Substitutions in a minibinder against a Rhizobium thioesterase

The target was a thioesterase from an unclassified Rhizobium, possibly one domain of the protein.

Target sequence: MGHMNVQYYVAAFDQAMWHLVHALGYRTEWQKERGEGWADVQHNVSFSKELAVGSLFYVESAVSNIGGKSLTSFHRLYNINGELSASNEIKSVYFDLVERKGLVLPDEIRLNAEKHLEHKKLPGN

Starting binder sequence: GLSLVSNALVVIIKNGNKLVQFVLYQADGLSKDDMLKRLEELKNFFKKLKEKYEDKEKLEKYIKKTEALQKKIEEADDDKYFDIFKKDAKHFNQ

All structures and effects described here were computed, and none was measured by experiment.

The first variant was E41D, with the starting design as the reference. E41, in the binder's first helix, lay against target I80. The substitution was expected to leave the strength of the complex about the same, so the reference stood. The shorter aspartate only grazed target L56, which suggested that the I80 contact mattered little.

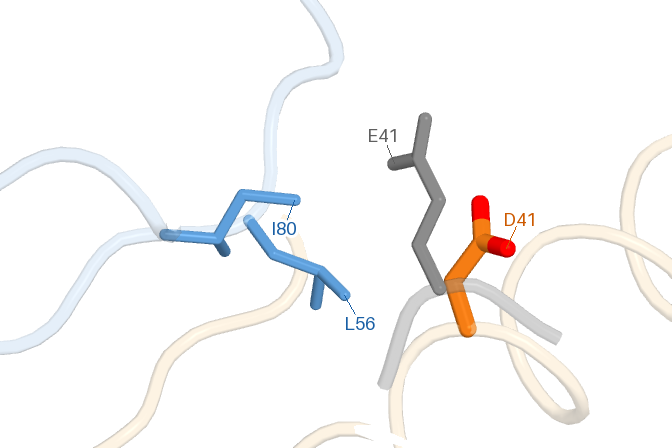
E41D near target L56 and I80, with the old side chain in gray, the new one in orange and target residues in blue. Only one of the repeated predictions is pictured each time, with dashes for its possible hydrogen bonds; a bond that most other predictions lack is treated as absent in the text.

N17D changed a binder loop residue that touched target H116 and L117 and hydrogen-bonded to the L117 backbone. Predicted affinity held steady, and the reference stayed. Aspartate kept both contacts but lost the hydrogen bond, apparently a dispensable one.

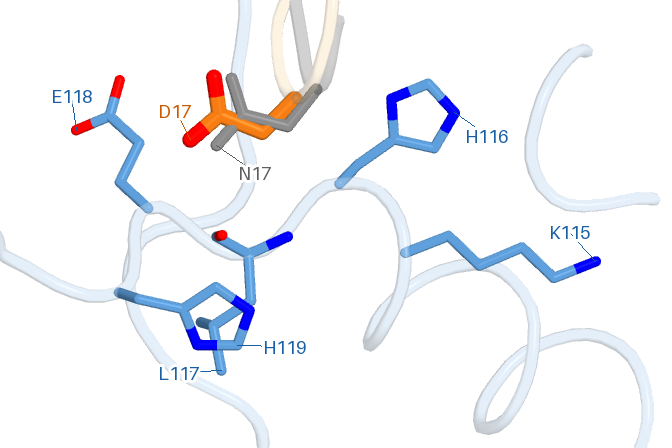
N17D beside target H116, L117 and their neighbors.

Q21V lay in the binder's second strand, where glutamine touched target Q15 and A16, hydrogen-bonded to H19 and paired backbones with V59. Modelled binding paralleled the reference, which was retained. Valine kept the pairing and rested against target H19, while binder V10 also reached H19. These nonpolar contacts may have offset what was lost.

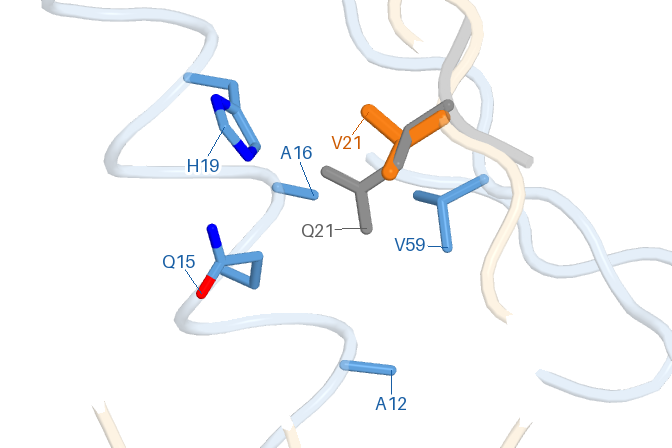
Q21V among target Q15, A16, H19 and V59.

L19I+Q21E combined another change at that glutamine with one at binder L19, which touched target H19, L20 and A23 and paired backbones with S61. The pair was expected to strengthen the complex and became the reference. Isoleucine met target A23 and H116, glutamate hydrogen-bonded to target Q15, and both backbone pairings survived. Isoleucine's preference for strands or the new hydrogen bond could have helped, but their effects were not separated.

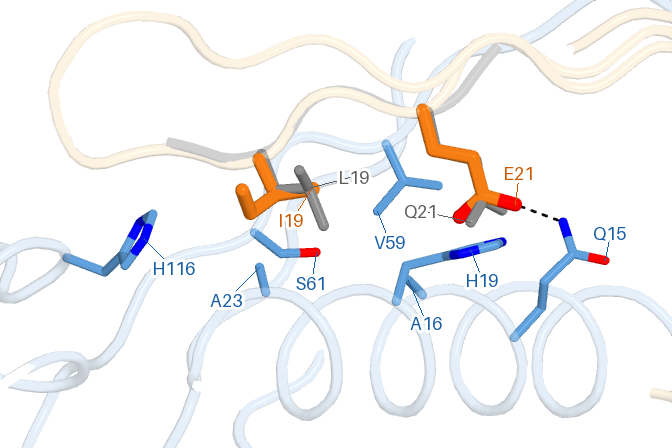
L19I+Q21E with target Q15, A16, H19, A23, V59, S61 and H116.

L4K+L42M replaced a binder loop leucine that brushed target Q15 and a first-helix leucine that rested on target L56. Predicted affinity declined, and the pair was dropped. Lysine formed a salt bridge with target D14, and methionine still reached L56, so the contacts did not explain the loss. A new salt bridge was no guarantee of a better design.

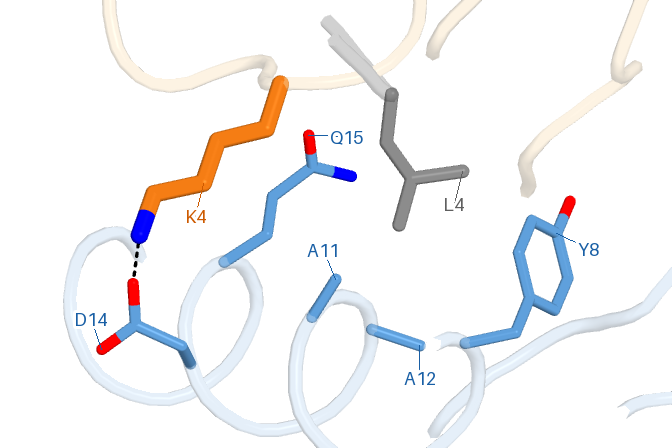
L4K near target A11, D14 and Q15.

D77S altered a binder loop residue with no lasting contact with the target. Its computed binding matched the reference, and it was not adopted. Serine also stayed clear, so removing this charge probably went unfelt at the interface.

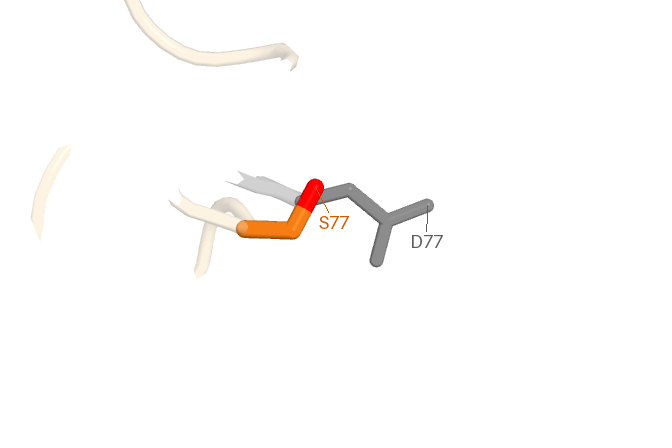
D77S, with no target residue near enough to draw.

G1E changed the binder's first residue, which likewise made no consistent contact. It was expected to leave the complex about as strong, and the reference remained. The glutamate found no partner, presumably staying in solvent.

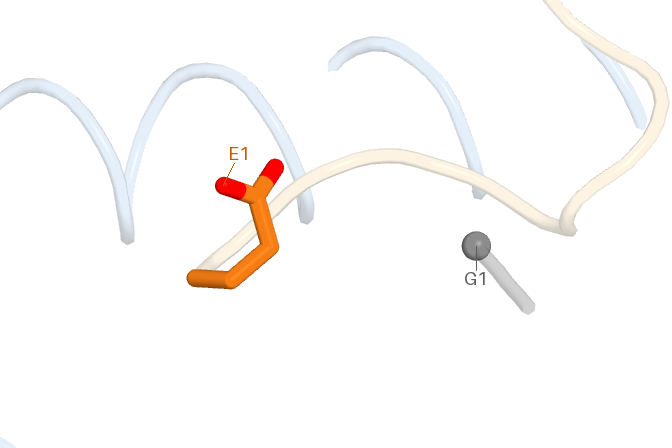
G1E, with the old binder overlaid on the new pose and no target residue close enough to show.

A27D+L42I involved a binder loop alanine that skimmed target V53 and G54, and the leucine resting on target L56. Modelled affinity fell, so the pair was discarded. Isoleucine still touched L56, but aspartate made no regular contact, and binder Y25 and R38 lost their packing with target Y8 and G54, respectively. Either substitution might have loosened this end of the interface.

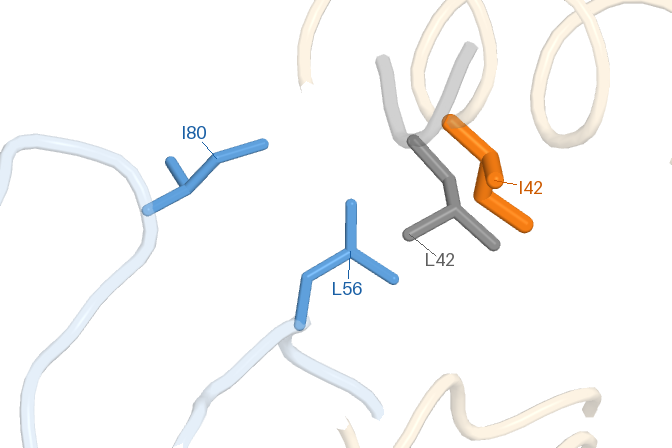
L42I beside target L56 and I80.

E21N+F22H changed neighbors in the binder's second strand. E21 hydrogen-bonded to target Q15 and touched A16, while F22 lay against target Y58. Predicted binding fell far short of the reference, and the pair was rejected. Asparagine kept the backbone pairing but traded Q15 and A16 for H19, and histidine remained on Y58. Shorter reach at 21, greater polarity at 22, or both could have been responsible.

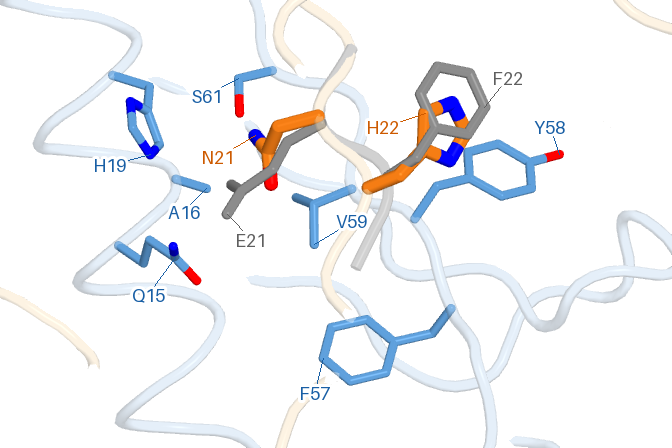
E21N+F22H with target Q15, A16, H19, Y58 and V59.

V5G removed a binder loop side chain that only grazed target Q15. It was expected to strengthen the complex and was carried forward. Glycine made no lasting contact, but binder E21 now also lay against target V59. Removing valine may have let the neighboring strand settle more closely.

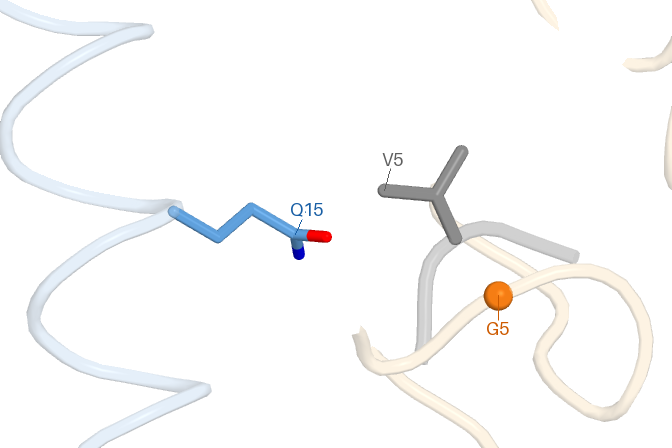
V5G near target Q15.

E21R+Y25F came next. Binder E21 now hydrogen-bonded to target Q15 and H19 and touched A16 and V59, while Y25, on the same strand, rested on target Y8. Predicted affinity declined sharply, and the reference stood. Arginine made only glancing contacts and lost the backbone pairing with V59, while phenylalanine moved to target L56. A long, positive side chain may have fitted poorly at 21, although Y25F could have contributed.

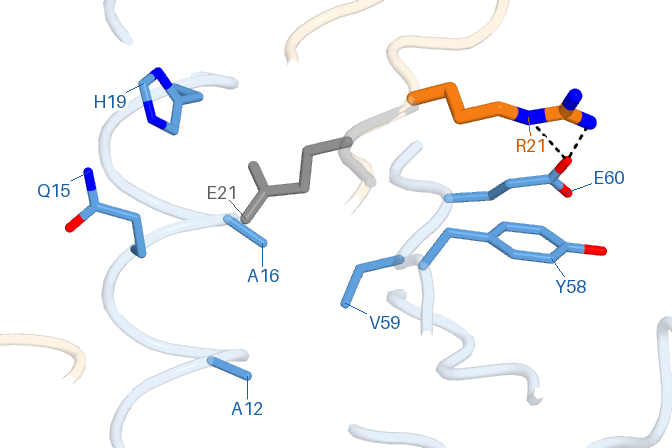
E21R near target Q15, H19, Y58 and V59.

K14L+I19N replaced a first-strand binder lysine that brushed target H116, and the isoleucine that touched target A23 and H116 and paired with S61. Modelled binding greatly underperformed the reference, and neither substitution was kept. The binder moved on the target. Leucine reached target L20, but asparagine lost its hold, and the salt bridge from binder K18 to target E60 disappeared. Loss of a hydrophobic anchor at 19 was a plausible cause, though not an isolated one.

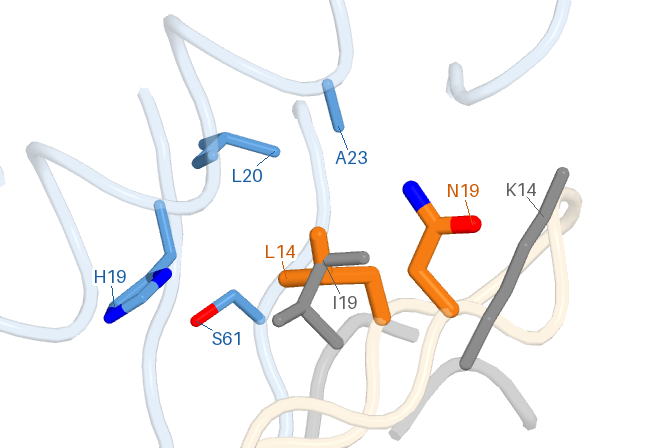
K14L+I19N with target H19, L20, A23 and S61, the old binder overlaid on the new pose.

L42A shortened the binder leucine lying against target L56. It was expected to leave binding essentially unchanged and was not taken up. Alanine scarcely reached L56, suggesting that bulk at 42 contributed little.

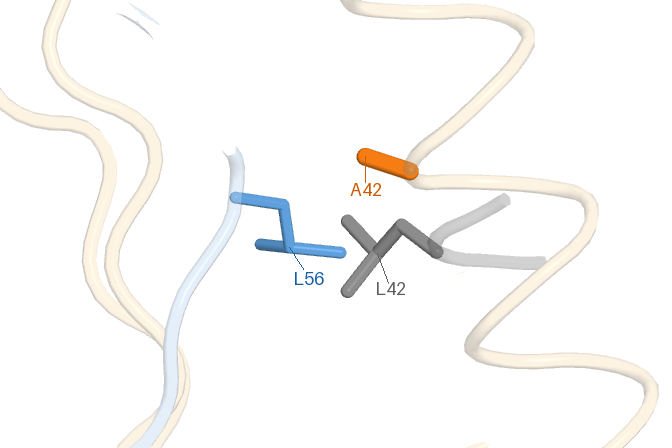
L42A beside target L56.

E21L+Y25F again removed the binder glutamate's hydrogen bonds to target Q15 and H19, along with the hydroxyl of the tyrosine on target Y8. Predicted affinity dropped steeply, and the pair was set aside. Leucine touched target Q15 and A16 and kept the backbone pairing, but phenylalanine left Y8 and only brushed target G54. Both variants containing Y25F had lost the Y8 contact, which cast suspicion on it, but both also changed position 21.

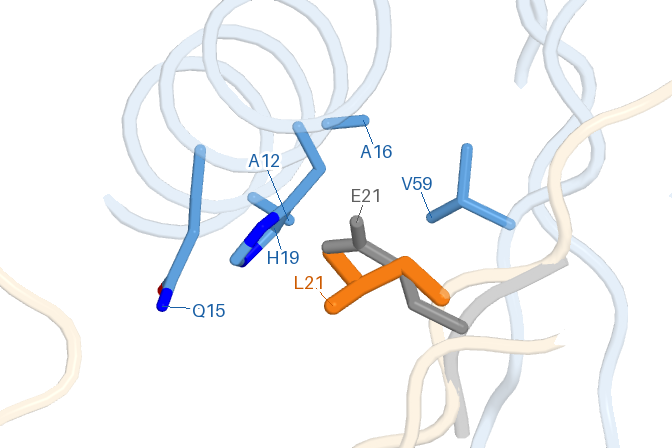
E21L among target A12, Q15, A16, H19 and V59.

E21T altered only the binder glutamate that reached target Q15, A16, H19 and V59. Its computed binding underperformed the reference, which stayed in place. Threonine preserved the backbone pairing and a hydrogen bond to H19, but lost Q15 and A16. Its shorter reach probably cost contacts that glutamate had supplied.

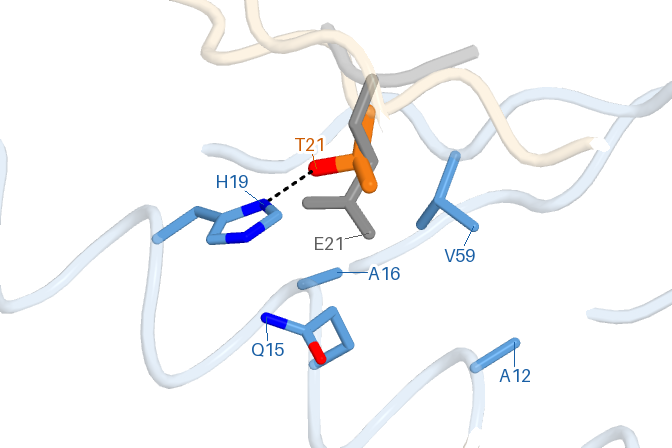
E21T among target Q15, A16, H19 and V59.

E21R+L42M changed the same glutamate together with the binder leucine on target L56. The pair was expected to weaken the complex greatly and was rejected. Arginine touched target H19 and kept the backbone pairing but made neither side-chain hydrogen bond, while methionine only skimmed L56. Since position 42 had tolerated alanine, arginine was the likelier cause, although L42M had also appeared in an earlier losing pair.

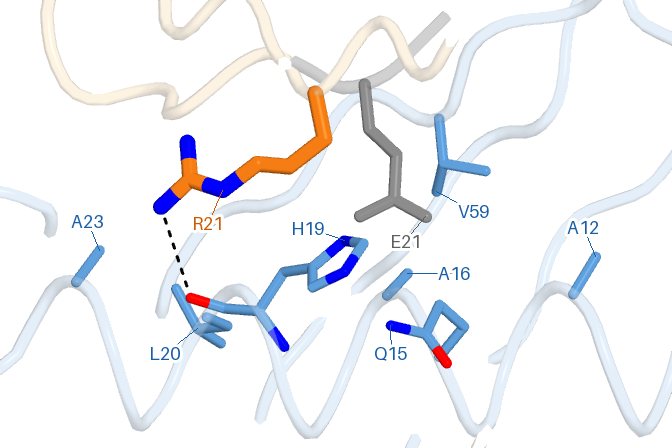
E21R near target Q15, H19, L20, A23 and V59.

F45L replaced a ring in the binder's first helix that lay against target Y58 and I80. Predicted affinity improved, and the variant became the reference. Leucine contacted target L56 and Y58, and binder Y53 gained a hydrogen bond to target E60. The smaller side chain may have let the helix sit better on this hydrophobic patch, even though binder V20 and E21 each lost a contact.

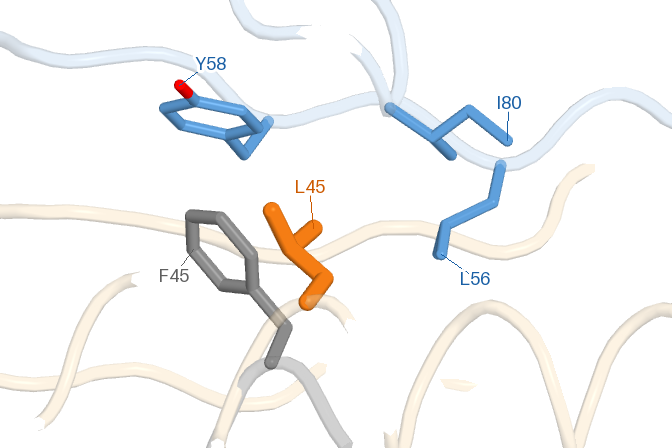
F45L with target L56, Y58 and I80.

L2M+E21M changed a binder loop leucine touching target A11, and the glutamate hydrogen-bonded to target Q15 and H19. Modelled binding outperformed the reference, and both substitutions were kept. M2 reached target Y8 as well as A11. M21 touched target A12, Q15, A16, H19 and V59 while preserving the backbone pairing. A flexible, unbranched side chain may have filled this site well enough to replace the hydrogen bonds, but the gain belonged to the pair.

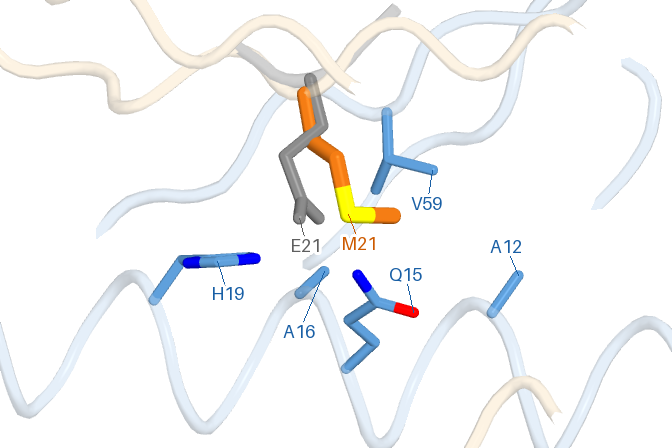
E21M among target A12, Q15, A16, H19 and V59.

F22E replaced the second-strand binder ring lying against target Y58. It was expected to weaken the complex severely, so the reference stood. Glutamate still touched Y58, but probably put a charge where a nonpolar surface was needed. This reading also fitted the earlier loss with the pair containing F22H.

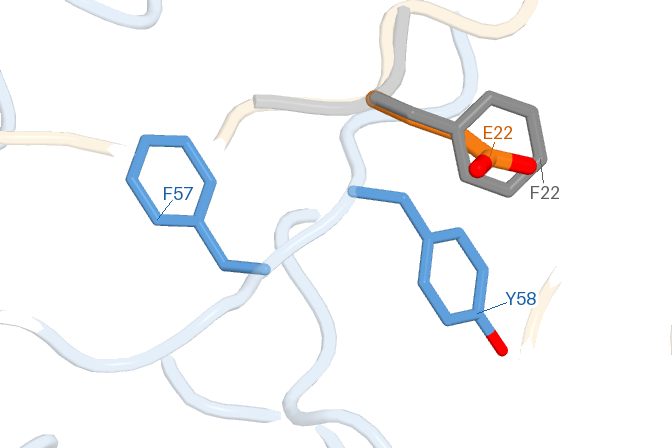
F22E beside target F57 and Y58.

The best design overall carried L2M+V5G+L19I+Q21M+F45L, with position 21 reached by way of glutamate. Its interface was confidently modelled, and its predicted binding was far better than that of the starting design.

Final binder sequence: GMSLGSNALVVIIKNGNKIVMFVLYQADGLSKDDMLKRLEELKNLFKKLKEKYEDKEKLEKYIKKTEALQKKIEEADDDKYFDIFKKDAKHFNQ

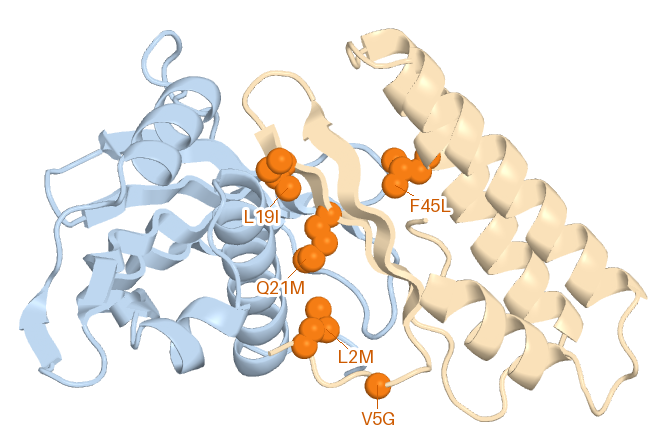
The whole final complex, with the target in pale blue, the binder in pale orange and side chains that differ from the start as orange spheres.

The predictions favored a binder whose second strand paired with the target's strand, joining binder positions 19, 21 and 23 to target S61, V59 and F57. On one face, they favored a hydrophobic residue such as isoleucine at 19, against target L20, A23 and H116. Position 21 did best with a long side chain reaching target Q15, A16 and H19, either glutamate or, alongside M2, methionine. Valine had matched the original glutamine there, but threonine fell short of glutamate.

On the other face, the predictions favored covering target Y58 and L56 with binder F22 and L45. The loop at the binder's start did better with glycine than valine at 5, while the changes tried singly at 1, 17, 41, 42 and 77 made little difference. The clearest substitution to avoid was the charged F22E. Arginine, asparagine or leucine at 21, asparagine at 19, histidine at 22, K14L and Y25F also warranted caution, although their large predicted losses all came in pairs.